# Side-chain swaps in a nanobody against ApaG

This site on ApaG, a Co2+/Mg2+ efflux protein from Bacteroidota, posed a problem of mixed chemistry. It consisted mostly of β-strands, with aliphatic and aromatic side chains lying among hydroxyls, amides and an arginine. A binder had to cover the greasy parts without leaving buried polar groups short of hydrogen bonds.

Target sequence: MKLARQISSIQVSAKVEYLFAQSIPDQHQFVFKYTISIFNGSLEYITIWSREWTITDAVGKTLFVKGAGIVGQTPCIAPGSTHTYSSFCNFSTEWGRMRGCYWATDASGASVKIDIPAFLLHSVALLN

Starting nanobody (VHH, 121 residues): QVQLQESGGGLVQAGGSLRLSCTYSGQTDIINAMGWFRQAPGKERETVATILIRAGVTQYADAVKGRFTISRDNAKDTVYLEMNSLKPEDTAVYYCASSDLGGPAGSYDNWGQGTQVTVSS

Predicted structure:
């Protein structure tokens, strides 16, 4: 069992790109690239060792990803630095939503939970 | 967790063909991508072919384009590597690997034990 604190000085953001050339809408395949940026606004080194995702499509089908996390890539983020990575996700629907958290340790070895705010993945540009 | 098992390796004459299989089990709904990798003695492990498991999008190393084909059978939880026109340079241990959702692209979280492919001239 882990007792973890929330840290508001670590900010997670996402940018999403629909991959038109790699999607096949007639076959219900909508492919997205997303880029995660994790900014460490604290005064301590933060080491991320795990991730949890909740991934929900447009009809409410939900997938939970929880596990050995970022194996072989346990980033240690210096104070004031940003860690950025990209990945892919596909949906059977024209849009979906992702949210989750990372599990990390601070400089003292204490457990830290870093929220990933929900972000939308949509095949059509949203109008204002 | 995801468990991977390779099979289908062996000894083959140059110009011959082999089909490698990789069965996956466990928490398979978190798999984003699968790949075949190889390592020859004294060499670094290198990418051979990858596939986004649900979308079917493939990529190949230049050295194997036109000769190797990665494919999937989601009903059997199996990924294949069809290797044609084999060359002695293809001799290596071949590994299957998988990448979980939410992690960096190109990072592979789970690895099989490997299967030896030996191409004799």
């Amino acid at each position: 069992m882990k007792l973890a604190r929330q840290i508001s000085s670590i900010q997670v953001s996402a940018k999403v790109e629909y991959l038109f050339a790699q999607s096949i809408p007639d076959q219900h395949q909508f492919v997205f690239k997303y880029t995660i940026s994790i900014f460490n606004g604290s005064l301590e080194y933060i080491t991320i060792w795990s991730r949890e995702w909740t991934i929900t499509d447009a009809v409410g089908k939900t997938l939970f990803v929880k596990g050995a996390g970022i194996v072989g890539q346990t980033p240690c983020i210096a104070p004031g630095s940003t860690h950025t990575y990209s990945s892919f996700c596909n949906f059977s629907t024209e849009w979906g939503r992702m949210r989750g958290c990372y599990w990390a340790t601070d400089a003292s070895g204490a457990s830290v939970k870093i929220d990933i705010p929900a972000f939308l993945l949509h095949s059509v540009a949203l109008l204002n | 967790q995801v468990q991977l098992q390779e099979s289908g390796g062996g000894l083959v004459q140059a110009g011959g063909s082999l089909r490698l299989s990789c069965t996956y089990s466990g928490q398979t709904d978190i798999i984003n991508a699968m790949g075949w990798f190889r390592q020859a003695p004294g060499k670094e492990r290198e990418t051979v072919a990858t596939i986004l498991i649900r979308a079917g999008v493939t990529q190949y190393a230049d050295a194997v384009k036109g000769r190797f084909t990665i494919s999937r059978d989601n009903a059997k939880d199996t990924v294949y590597l069809e290797m044609n026109s084999l060359k002695p340079e293809d001799t290596a241990v071949y590994y299957c690997a998988s990448s979980d959702l939410g992690g960096p692209a190109g990072s592979y979280d789970n690895w099989g034990q490997g299967t030896q492919v030996t191409v004799s001239s």

Structures and outcomes alike came from computer prediction, with nothing measured in a lab. Residues were numbered sequentially along each chain, not by an antibody scheme. Each mutant was built on and compared with the template, meaning the best design up to that point.

## S107H

On a quick pass, S107H seemed to help predicted binding, and the swap entered the template. In the binder's CDR3, S107 had hydrogen-bonded to target Q73. The histidine instead lay against V71 and G72 in the same target loop and bonded to the G72 backbone, while binder L52 gained contact with target F88. The ring probably helped by offering more packing surface while remaining able to hydrogen-bond.

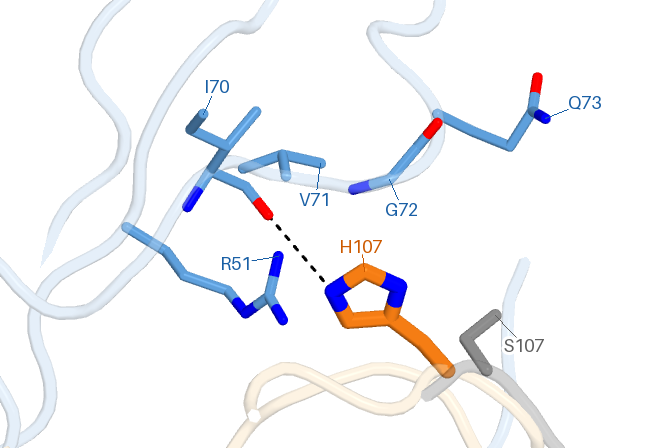
S107H near target V71, G72 and Q73, with the old side chain in gray, the new one in orange and target residues in blue. Only one of the repeated predictions is pictured each time, with dashes for its possible hydrogen bonds; the discussion ignores those that don't recur across predictions.

## P104K

Given P104K, the mutant was expected to fall far short of the template in binding, and it was dropped. P104 in CDR3 had rested against target Y85, but with lysine the binder could not be placed reliably. A flexible, charged chain was probably a poor substitute for a compact ring that both stiffened the loop and suited an aromatic neighbour.

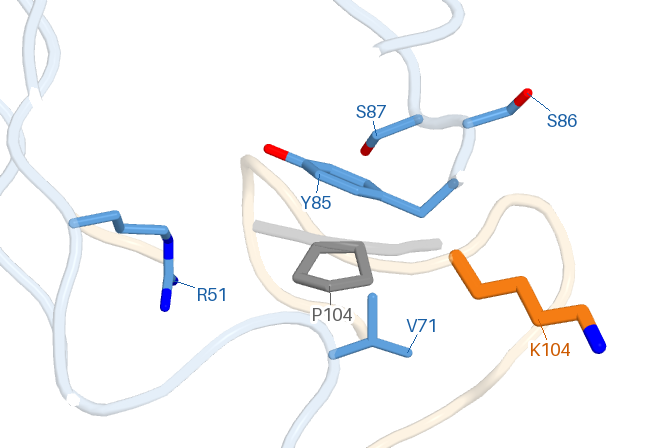
P104K with target V71, Y85, S86 and S87.

## G103P

Bearing G103P, the binder was predicted to bind far less strongly, so the template stood. The backbone of CDR3 residue G103 had hydrogen-bonded to target S87, and the mutant gave no trustworthy complex. Proline lacks an amide hydrogen and restricts backbone angles, either of which could have disrupted this stretch.

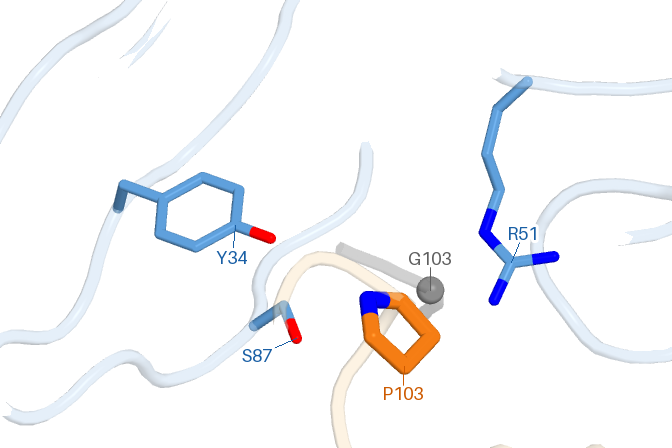
G103P with target Y34, R51 and S87.

## L52D

L52D left the nanobody an about equally good binder in the prediction, and it was not adopted. L52 in CDR2 had touched target F88, whereas the aspartate found no lasting partner. Elsewhere, binder Q27 gained a hydrogen bond to the target F64 backbone, and binder L101 met target C89. Either these made up for the loss or the leucine had contributed little.

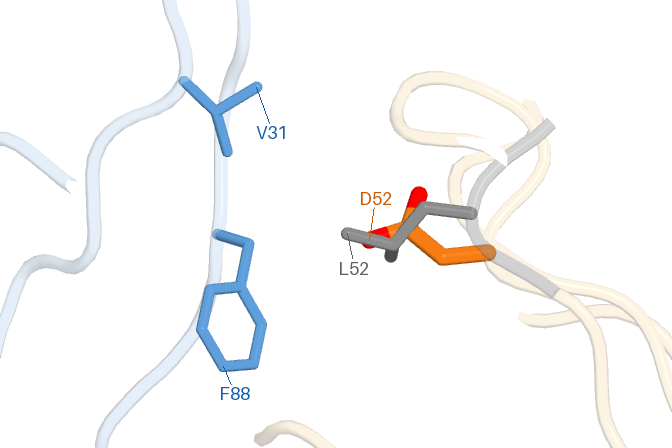
L52D with target V31 and F88.

## G103S

At first look, G103S seemed to improve computed binding, and it joined S107H in the template. The serine kept this CDR3 position's backbone bond to target S87 and added a hydrogen bond to target R51. Unlike proline, it apparently preserved the loop's shape while offering a small polar group to the arginine.

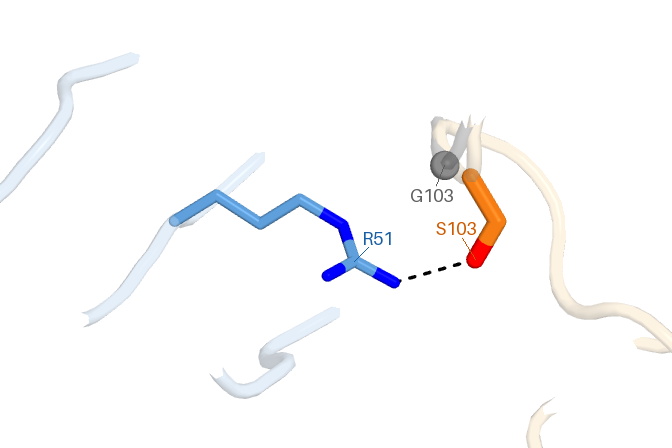
G103S beside target R51.

## N32V and D100P

With N32V and D100P together, the mutant was expected to bind far more weakly than the template and was discarded. N32 in CDR1 had hydrogen-bonded to the backbone of target F88, and D100 in CDR3 had only grazed target V65. No dependable binding mode emerged. Valine could not supply the side-chain bond, and proline may have bent CDR3, but the two effects could not be separated.

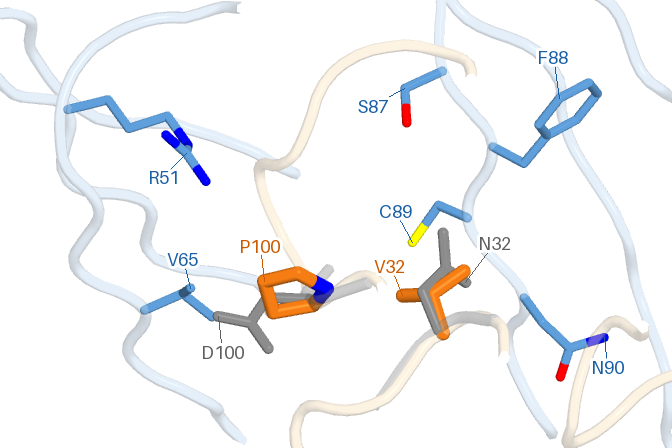
N32V and D100P laid onto the earlier design's pose, with target V65, S87, F88 and C89.

## D100S

Carrying D100S, the binder was modelled as binding much less strongly, and the aspartate stayed. D100 had hardly reached target V65, and the serine held no consistent contact, so direct interactions did not explain the size of the drop. Binder G102 did lose its backbone bond to target W53, which suggested that D100 helped to shape CDR3.

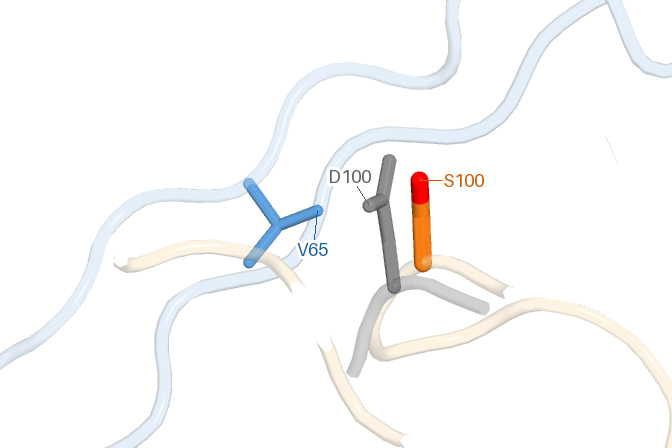
D100S beside target V65.

## S103F

S103F made the nanobody a far weaker predicted binder and was rejected. Serine had bonded to target R51 and, through its backbone, to target S87, whereas phenylalanine left the binder's placement uncertain. Taken with glycine, serine and proline, this suggested that CDR3 position 103 needed a small residue with an unconstrained backbone.

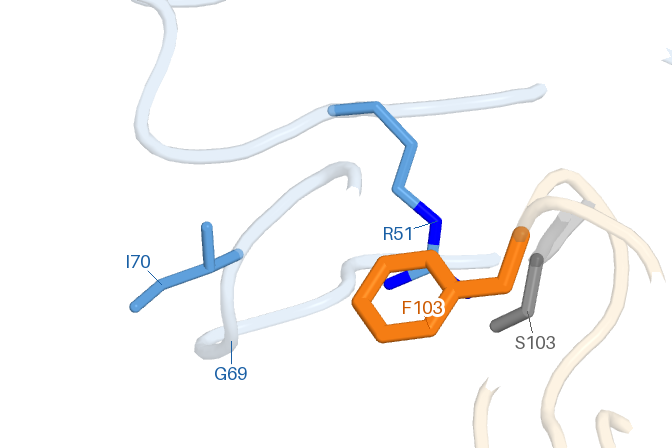
S103F with target R51, G69 and I70.

## P104Y

A quick pass on P104Y pointed to badly hurt binding in the prediction, and the template was unchanged. The CDR3 proline had nestled against target V71 and Y85, but the tyrosine mutant settled into no convincing arrangement. A larger ring apparently could not replace proline's compact shape or its hold on the backbone.

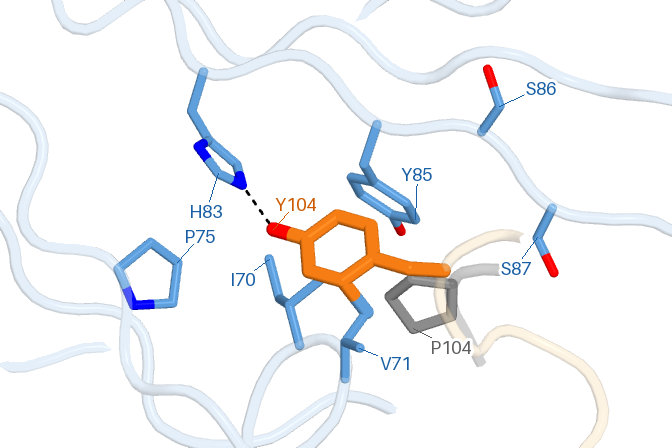
P104Y with target I70, V71, H83 and Y85.

## L101K and G102Y

Given L101K and G102Y, the mutant was expected to trail the template by a wide margin, and neither swap was kept. In CDR3, L101 had leaned on target I55, and the G102 backbone had bonded to target W53. The new complex could not be modelled with confidence. A charge against a nonpolar patch, crowding by the tyrosine, or both could have been responsible.

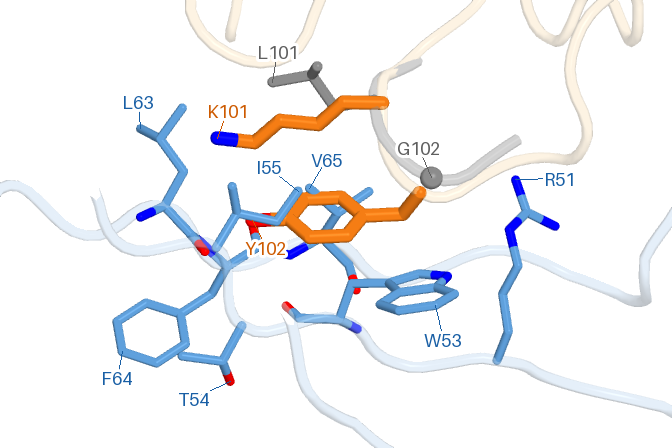
L101K and G102Y laid onto the earlier design's pose, with target W53, I55, L63 and V65.

## G102V

Bearing G102V, the binder was predicted to hold the target far less tightly, so glycine remained. Where the template had a backbone bond from this CDR3 residue to target W53, the mutant had no well-defined docking at all. The close approach probably left no room for a branched side chain, or required backbone angles that favor glycine.

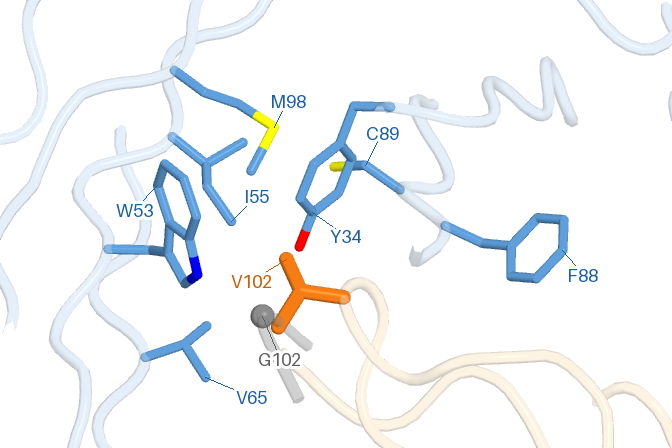
G102V with target Y34, W53, I55 and C89.

## N32S and R54W

N32S with R54W left a much weaker binder by computation, and the pair was set aside. In CDR1, the shorter serine lost the asparagine's bond to the target F88 backbone, and binder D29 came away from target L63. In CDR2, tryptophan kept the arginine's contact with target N90 and added a hydrogen bond to it. The losses made N32S the likelier cause, although neither swap was tested alone.

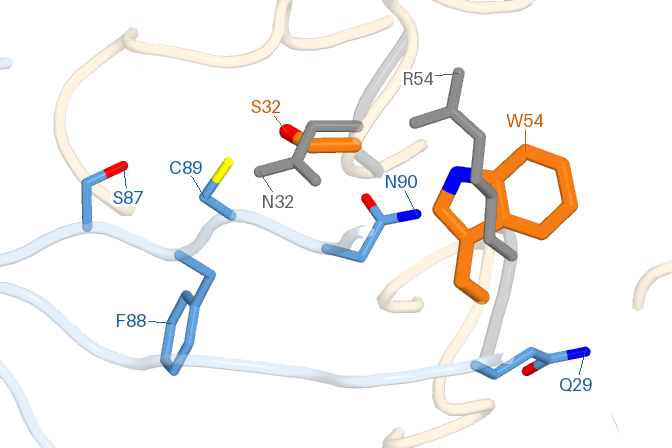
N32S and R54W with target Q29, F88 and N90.

## D29E and R54S

On a quick pass, D29E with R54S seemed neutral for predicted binding, and the template was retained. Glutamate in CDR1 still lay against target L63, and serine in CDR2 still met target N90, suggesting that the arginine's charge was dispensable. Binder Q27, A55 and L101 gained contacts with target F64, Q22 and C89, respectively. Binder H107 lost its hold on target V71 and the G72 backbone, perhaps cancelling those gains.

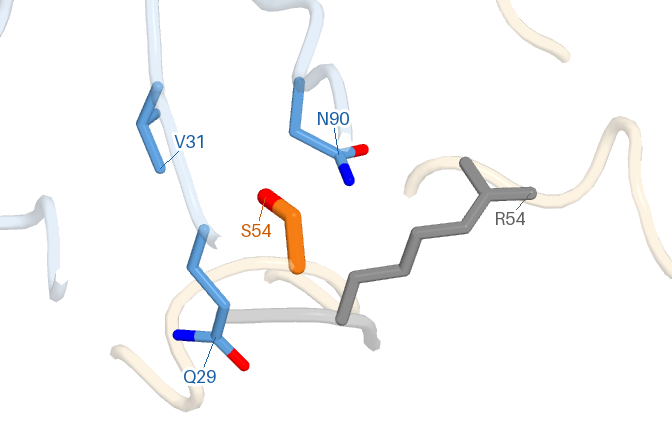
R54S with target Q29, V31 and N90.

## D100W

Given D100W, the mutant was expected to fall short of the template in binding and was not kept. Like the aspartate, the tryptophan only skimmed target V65, and it also brushed K66. Binder Q27 and G102 gained hydrogen bonds to target F64 and Y34, while binder H107 lost its contact with target V71 and its bond to G72. The drop was milder than with serine, but losses with both small and large replacements again hinted that aspartate supported the CDR3 conformation.

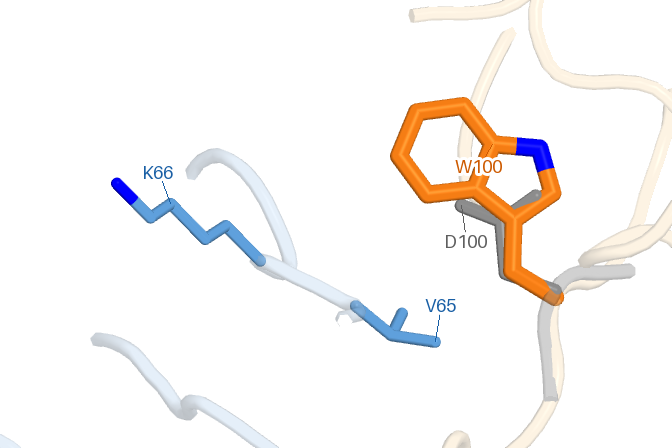
D100W with target V65 and K66.

## P104I

With P104I, the binder was computed to bind far less strongly, and proline stayed. The template's packing against target V71 and Y85 gave way to a complex too uncertain to interpret. Isoleucine had now failed along with lysine and tyrosine, so this CDR3 position probably depended on proline's geometry more than on hydrophobicity.

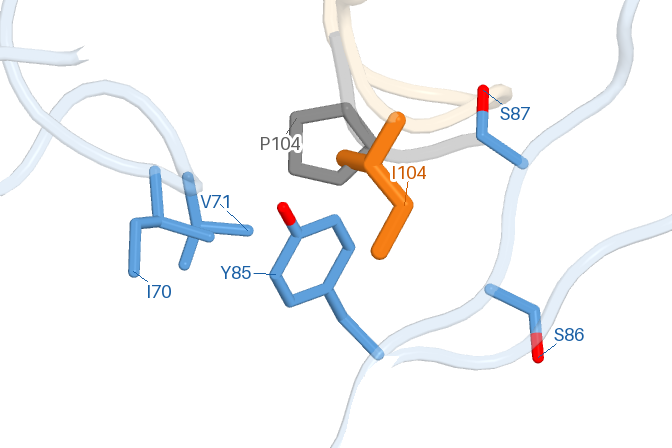
P104I laid onto the earlier design's pose, with target I70, V71 and Y85.

## L52D and R54Y

L52D with R54Y left the nanobody a stronger predicted binder, and both CDR2 swaps were carried forward. R54 had contacted only target N90, whereas tyrosine spread across target V31, F88, C89 and N90 and bonded to N90 through its own backbone. L52 had been at the fringe of target V31, and D52 made no persistent contact.

Binder Q27, A55 and L101 again picked up target F64, Q22 and C89, while binder V57 left target Q22 and binder H107 lost its bond to target G72. Since L52D alone had been neutral on an earlier template, the gain probably came from the aromatic ring covering a largely nonpolar patch.

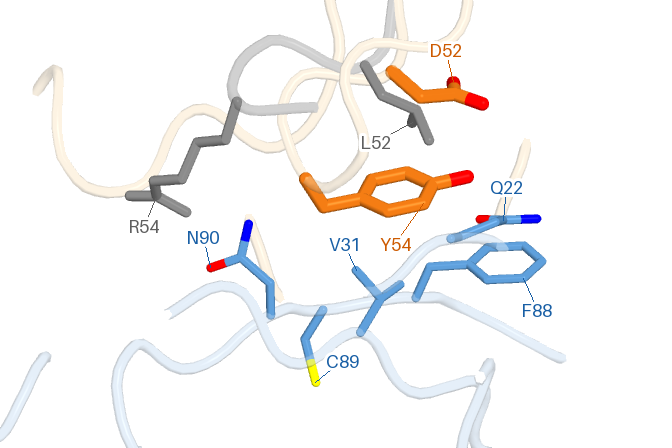
L52D and R54Y, with the old binder laid onto the new pose, near target V31, F88, C89 and N90.

## L52D, R54Y, G103S and S107H together

The best design carried these four swaps. It was predicted to bind far better than the starting nanobody, and its interface was modelled with confidence.

Final sequence: QVQLQESGGGLVQAGGSLRLSCTYSGQTDIINAMGWFRQAPGKERETVATIDIYAGVTQYADAVKGRFTISRDNAKDTVYLEMNSLKPEDTAVYYCASSDLGSPAGHYDNWGQGTQVTVSS

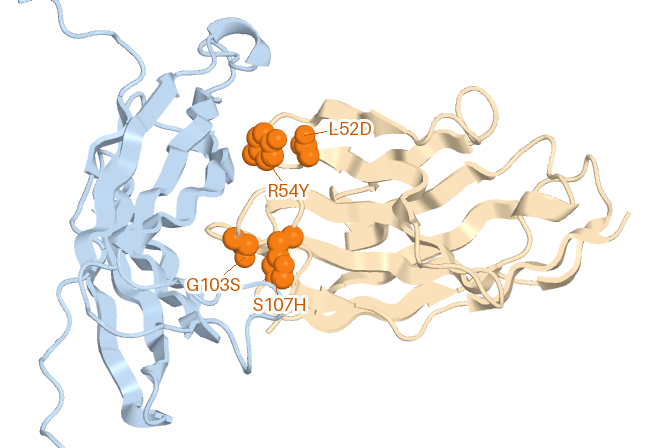
The whole final complex, with the target in pale blue, the binder in pale orange and side chains that differ from the start as orange spheres.

The predictions favored a compact CDR3 that bonded to the target's strands through its backbone. Binder G102, S103 and A105 bonded in this way to target W53, S87 and S86. Around them, binder L101 supplied nonpolar packing on target I55 and C89, as P104 did on target Y85 and A105 on target F88. The preferred residues were glycine at 102, a small serine at 103, proline at 104 and a polar ring at 107. Side-chain partners were less fixed: in the final model, H107 engaged target Q73, and the S103 bond to target R51 no longer appeared.

Outside CDR3, the predictions favored tyrosine at binder position 54, over the patch around target F88, and probably asparagine at 32 to reach the F88 backbone. Binder Q27, D29 and I30 lined target residues L63 to V65. Binder position 52 tolerated aspartate, and 29 appeared to accept glutamate. The changes to avoid, by these predictions, were bulk at 102 or 103, proline at 103, and replacement of P104 or of D100, even though D100 scarcely met the target.